Client: My target is a putative pre-16S rRNA nuclease from Candidatus Buchananbacteria, possibly just one domain of it: MKLLGLDYGEAKIGLAIGDLDSGVATPYGVIKNLGWNNVIHEIKNISDQEGITKIIVGVPVNPASLESEQIRKIENFIWQLKAKTGLEVLGQDERFSTQAAQKLIAKNRAHDDEVSAMLILQNYFDSPSK

The starting minibinder is: MTLVEEVKEYIKELKEEGSSKGRVLSSALLIHLERKGVESVFKAVKASRERFKDEQPERIFRFLERKADEQ

Predicted complex (target, then binder):
Amino acid sequence: MKLLGLDYGEAKIGLAIGDLDSGVATPYGVIKNLGWNNVIHEIKNISDQEGITKIIVGVPVNPASLESEQIRKIENFIWQLKAKTGLEVLGQDERFSTQAAQKLIAKNRAHDDEVSAMLILQNYFDSPSK
Amino acid sequence: MTLVEEVKEYIKELKEEGSSKGRVLSSALLIHLERKGVESVFKAVKASRERFKDEQPERIFRFLERKADEQ
């Protein structure tokens, strides 16, 4: 069962791929965010090519920001991605993974968008409630 | 040196030599090593070998195979 992990950003979207059976996520690539339709179309094509069955989108949860516009953008993105791909698309809470991921990225000098996406997907695999 | 330290130093060395794609994979493998150890690195390399088409995943895979044979 192959999954795609997404780190959604206004300029770029990081992608990671993984297999639920192995429980391991790896970097896949980066998409420039040139517009909503283009991004969703590219993700649809990748999903078809790779045989993706589920997509995990990182959702920033920061109580101090409380920026409903950012949350609405990501929720709309998830909704449109579900509609276009026909796949299950889940938001993954990034509170702890974002802080831990930034420490690991800084420690290993791994400042790449697809590495961030890898950690989003890896945290989904490592979550005990799934 | 422990096996973890040997693997870490080898991946760091390859990271400095690699293409941009090889550098990204090497960075991901260092994170896997720190989170879950050598077995996680081995699984990640096996998953990546065909997709990256660069010599770095193959070099890391061969290094890990040799270390496993030395055990």

Consultant: Every structure and binding effect here is computed rather than measured.

Client: What do I31L and R35Y do in the binder's second helix?

Consultant: The prediction is about level, so the starting design remains the running best. Leu31 keeps Ile31's packing against target Leu104, Met118 and Leu119 but loses Asn108. Tyr35 still meets target Leu104, while giving up Arg35's contact with Leu119, hydrogen bond to Asn123 and salt bridge with Asp126. Those polar links seem dispensable in this pairing.

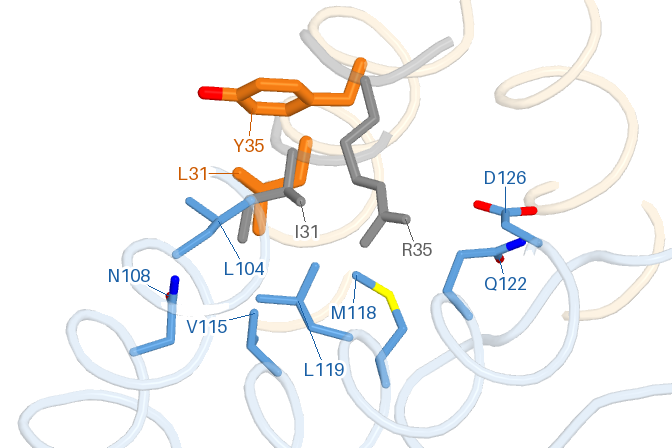
I31L and R35Y near target Leu104, Met118 and Asp126, with old side chains gray, new ones orange and target residues blue. These views use one predicted model apiece and draw its polar contacts as dashes; the text counts only contacts that most of the models share.

Client: And K43M with R51E, in the third helix?

Consultant: That variant is expected to be a weaker binder. Met43 shifts from target Val24 to Ser22. Arg51 hydrogen-bonded to target Thr26 and the Pro27 backbone and lay against Tyr28. Glu51 loses all that and sits near target Glu50, where like charges probably repel.

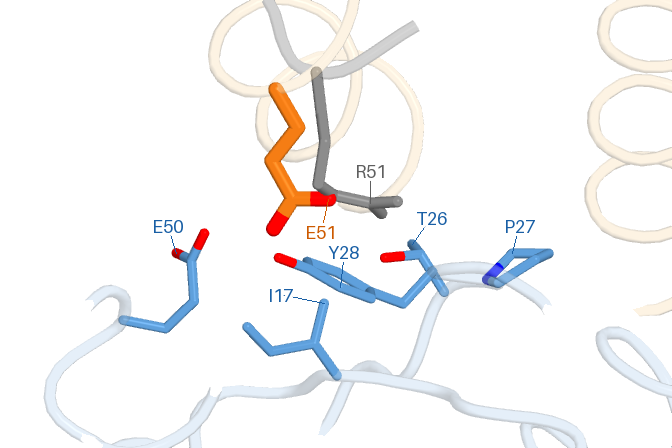
R51E beside target Thr26, Pro27, Tyr28 and Glu50.

Client: What about S20R and S27N, in the second helix?

Consultant: They come out ahead in the prediction and enter the running best. Ser20 had no stable partner, whereas Arg20 forms a salt bridge with target Glu114. Asn27 retains the contact with target Ala110 and adds a hydrogen bond to Asp112. Both suit this acidic patch, though their contributions can't be separated.

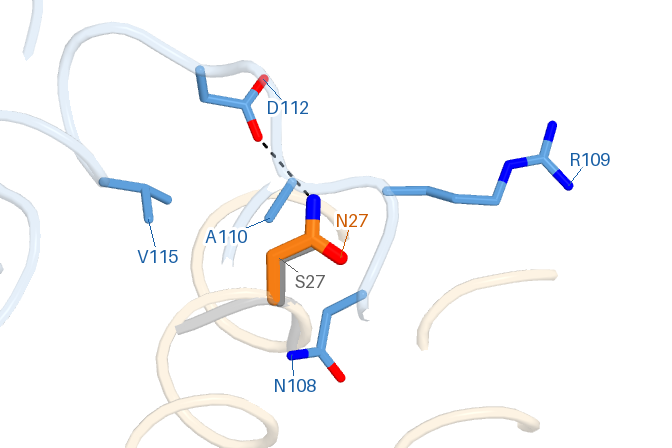
S27N beside target Ala110 and Asp112.

Client: Suppose we add E34L, K43L and A47I.

Consultant: The set is computed to be highly unfavorable, and no reliable bound structure emerges. Leucine cannot reproduce Glu34's salt bridge with target Lys107. In the third helix, Lys43 rested on target Val24 and Ala47 only grazed Thr26. Any of the swaps could be responsible.

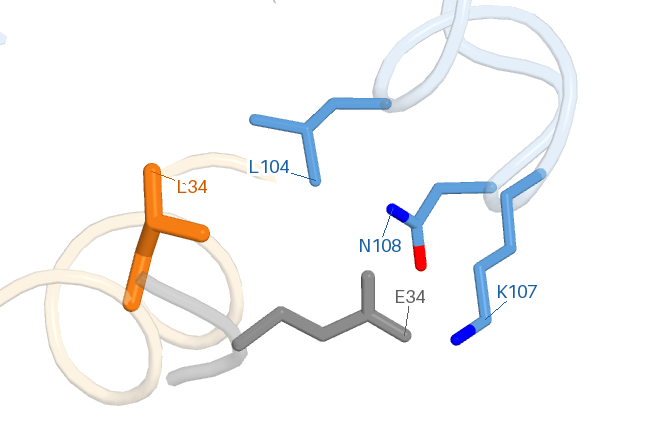
E34L, overlaid on the earlier design's pose, near target Leu104 and Lys107.

Client: How do E5D and S40V fare?

Consultant: This variant is expected to be a stronger binder and becomes the running best. Position 5, in the first helix, stays off the interface. In the third helix, Val40 settles against target Val24, which Ser40 did not engage, and binder His32 picks up target Gln122. The added hydrophobic contact is the likelier explanation.

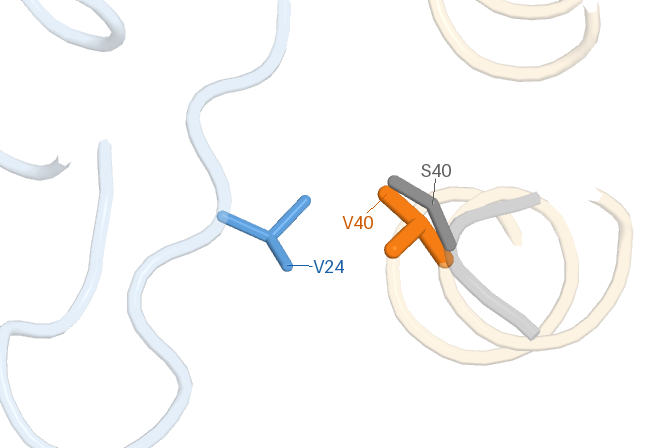
S40V next to target Val24.

Client: What if R20S restores the serine, alongside L30A?

Consultant: The predicted change is negligible, so the running best stands. The salt bridge to target Glu114 disappears, as does Leu30's faint touch on target Asn108. Binder Asn27 trades target Ala110 for Asn108 and Val115, which may compensate. Arg20 apparently isn't essential.

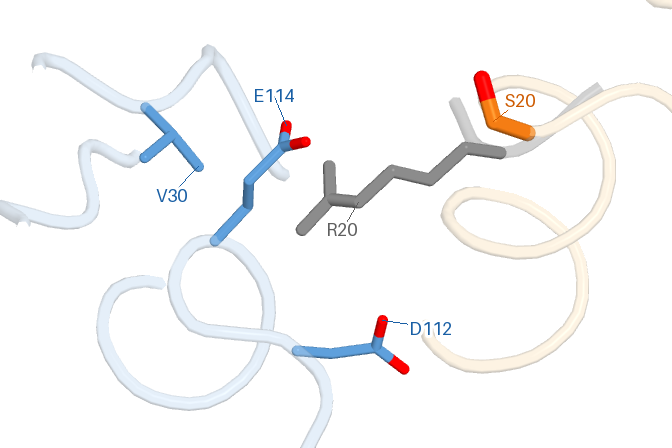
R20S near target Asp112 and Glu114.

Client: Now V24K, S48T and R51H?

Consultant: They fall far behind in the prediction, leaving the binder's placement uncertain. Binder Val24, in the second helix, nestled against target Pro27, Asp112 and Glu114, a spot that may not accommodate a long lysine. Ser48 merely brushed target Thr26. Histidine probably lacks the reach for Arg51's hydrogen bonds to target Thr26 and Pro27.

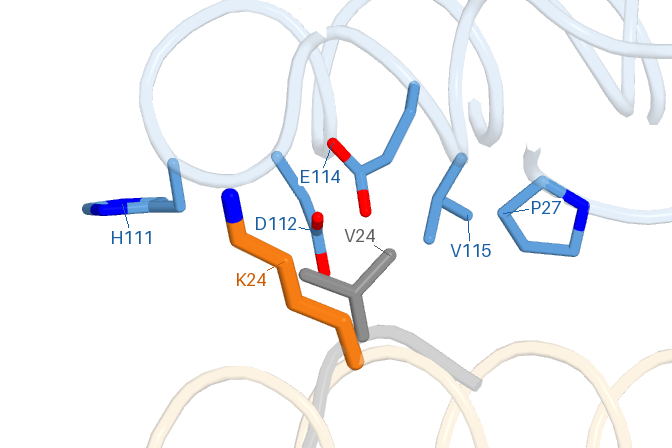
V24K among target Pro27, Asp112 and Glu114.

Client: What happens with R35H and A44L?

Consultant: A much weaker binder is expected. Arg35 lay along target Leu104 and Leu119 and paired with Asp126, while His35 hardly reaches Leu104. In the third helix, Leu44 presses on target Val24, which Ala44 only skimmed, and binder Lys43 loses its contact there. Since tyrosine was tolerated at 35, crowding by Leu44 may matter as well.

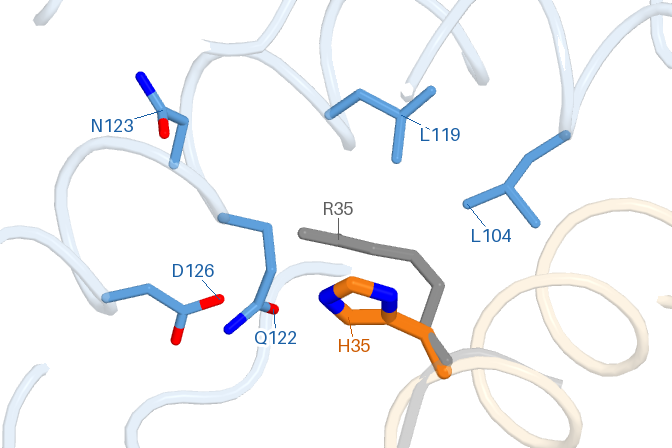
R35H near target Leu104, Leu119 and Asp126.

Client: Take L25M and N27Y, both in the second helix.

Consultant: Together they are computed to be strongly unfavorable. Met25 keeps Leu25's contact with target Pro27 and adds Thr26. Tyr27 leans on target Asn108 and Ala110 but forfeits the hydrogen bond to Asp112. A compact polar side chain may fit that loop better than a ring.

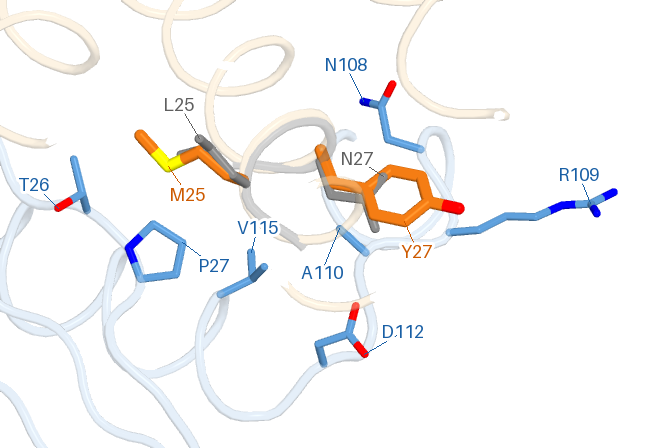
N27Y and L25M beside target Thr26, Pro27, Ala110 and Asp112.

Client: And R20L, L25V and A28T, along that same helix?

Consultant: That variant comes out well behind in the prediction. Leu20 cannot pair with target Glu114, and the shorter Val25 loses target Pro27. Thr28 keeps Ala28's contacts with target Pro27 and Met118 and adds Val115, but its branched, polar side chain may sit poorly in this snug hydrophobic site.

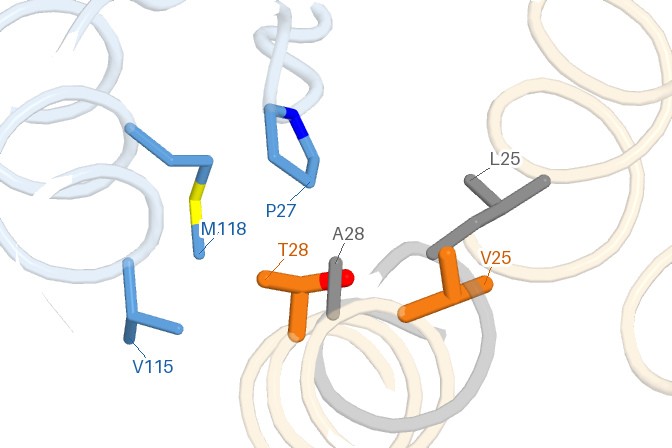
A28T and L25V near target Pro27, Val115 and Met118.

Client: What about A28I with R35G?

Consultant: These are computed to be very unfavorable, with no trustworthy binding arrangement. Isoleucine may overfill Ala28's space against target Pro27 and Met118. Glycine removes the side chain that met target Leu104, Leu119 and Asp126, and it tends to destabilize helices.

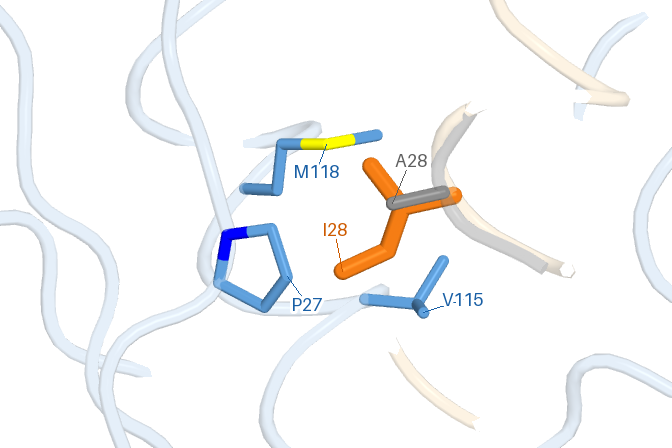
A28I, superimposed on the earlier design's pose, near target Pro27 and Met118.

Client: How about H32I and K43Y?

Consultant: The variant is expected to be a far weaker binder, and its position on the target is unresolved. His32, in the second helix, hydrogen-bonded to the target's Ala25 backbone while touching Met118 and Gln122. Isoleucine's side chain cannot make that bond. Tyr43 also puts a bulky ring where lysine met target Val24, so the cause is ambiguous.

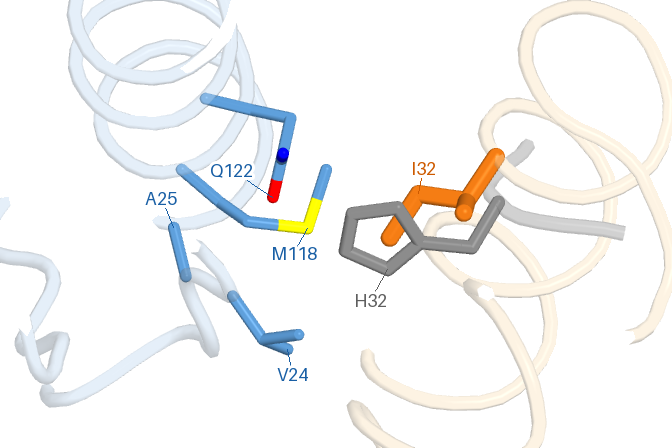
H32I among target Ala25, Met118 and Gln122.

Client: What do R20V and E34N give?

Consultant: In the prediction they come out far behind. Neither new residue holds a partner, so the salt bridges to target Glu114 and Lys107 both go. Because serine was tolerated at 20, I suspect the lost charge at 34, or valine's poor fit in a helix.

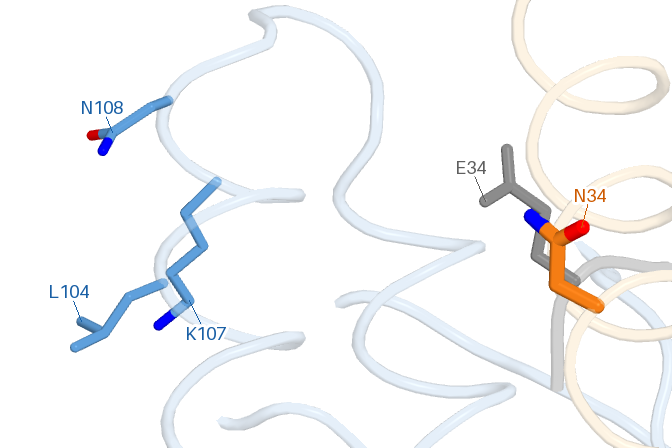
E34N near target Lys107.

Client: Next, M1Q, L30E and P57V?

Consultant: This set is computed to be favorable and joins the running best. Positions 1, at the binder's tip, and 57, in its fourth helix, make no lasting target contact before or after. Glu30 gives up Leu30's slight touch on target Asn108. Elsewhere, binder Arg23 gains a salt bridge with target Asp112, while a few other contacts fade. The benefit may be indirect, as the swapped residues' own contacts don't explain it.

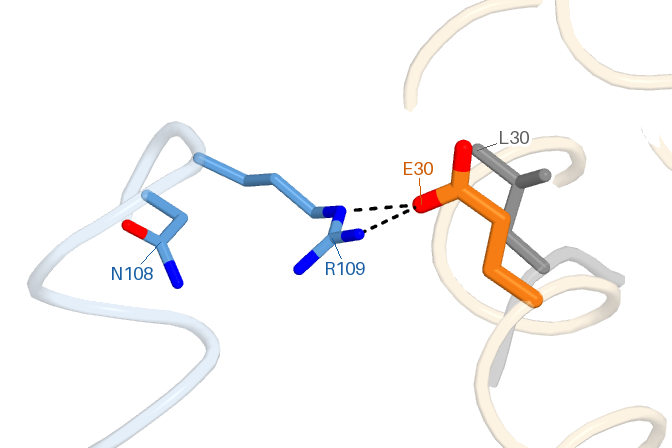
L30E near target Asn108 and Arg109.

Client: And R23H with I31W, in the second helix?

Consultant: They come out behind in the prediction. His23 scarcely reaches target Asp112, losing the salt bridge. Trp31 keeps Ile31's contacts with target Met118 and Leu119 and adds Leu104. That extra packing may not repay the lost charge pair, or the ring may be too big.

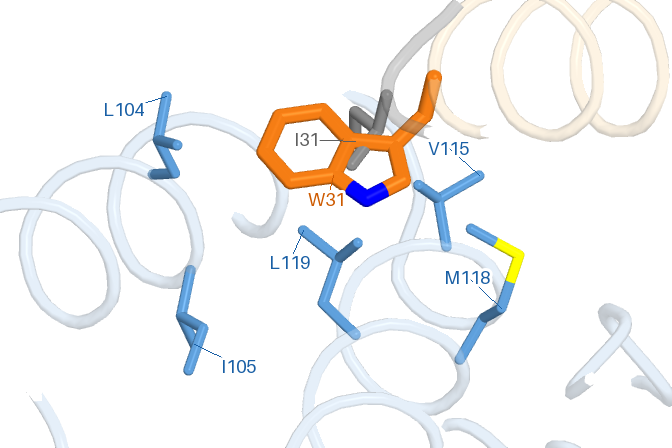
I31W against target Leu104, Met118 and Leu119.

Client: What follows from R20N and V24R?

Consultant: A considerably weaker binder is expected. Arg24 takes over the salt bridge to target Glu114 that Asn20 cannot make, but abandons valine's packing on target Pro27 and Asp112. Binder Arg23 loses its salt bridge too. As with lysine here, a complementary charge seems a poor trade for close fit.

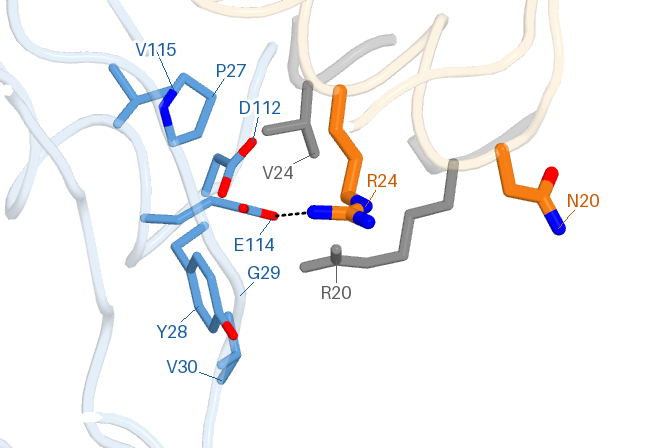
V24R and R20N near target Pro27, Asp112 and Glu114.

Client: How do A28D, R35M and R51I fare?

Consultant: They are computed to be markedly unfavorable. Asp28 loses target Met118 and places a charge beside Pro27, which is probably costly. Met35 drops the hydrogen bond to target Asn123. Ile51 rests on target Ile17, Thr26 and Tyr28 but lacks arginine's hydrogen bonds.

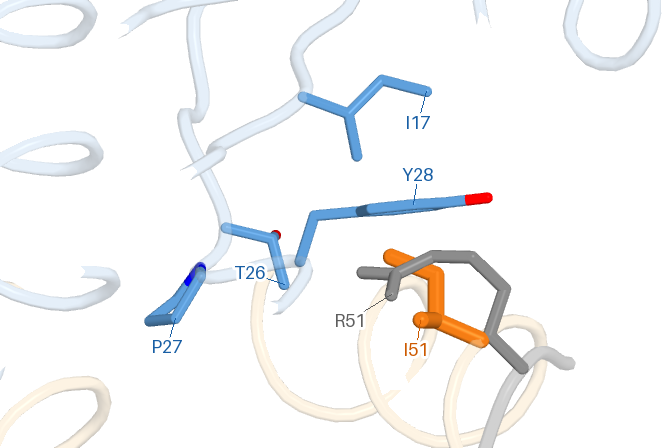
R51I against target Ile17, Thr26 and Tyr28.

Client: Which design is best overall?

Consultant: The one carrying M1Q, E5D, S20R, S27N, L30E, S40V and P57V. It comes out far ahead of the start in the prediction, with a confidently modelled interface: QTLVDEVKEYIKELKEEGSRKGRVLSNALEIHLERKGVEVVFKAVKASRERFKDEQVERIFRFLERKADEQ

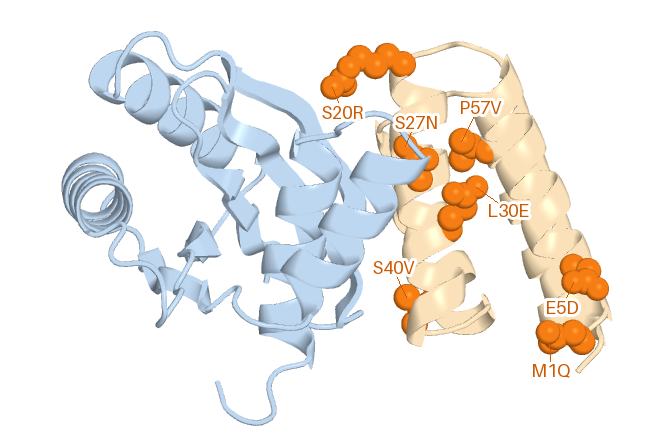
The final complex, with the target pale blue, the binder pale orange and side chains changed from the start as orange spheres.

Client: So what does this target want?

Consultant: The swaps always came in groups, so individual preferences are inferred. The predictions favor compact hydrophobic residues on the binder's second helix: Val24 and Ala28 against target Pro27, and isoleucine or leucine at 31 against target Met118 and Leu119. Binder Val40 and Lys43 cover target Val24.

Around those, they favor hydrogen bonds from binder His32 to the target's Ala25 backbone, and from Arg51 to target Thr26 and Pro27. The target's acidic residues suit binder Arg23 and Asn27 at Asp112, Lys36 at Asp126 and, less critically, Arg20 at Glu114. Glu34 and a large residue at 35, arginine or tyrosine, look worth keeping.

They argue against long, charged residues at 24, anything larger than alanine at 28, an acid at 51, and trading the hydrogen bonds at 27, 32 or 51 for extra packing.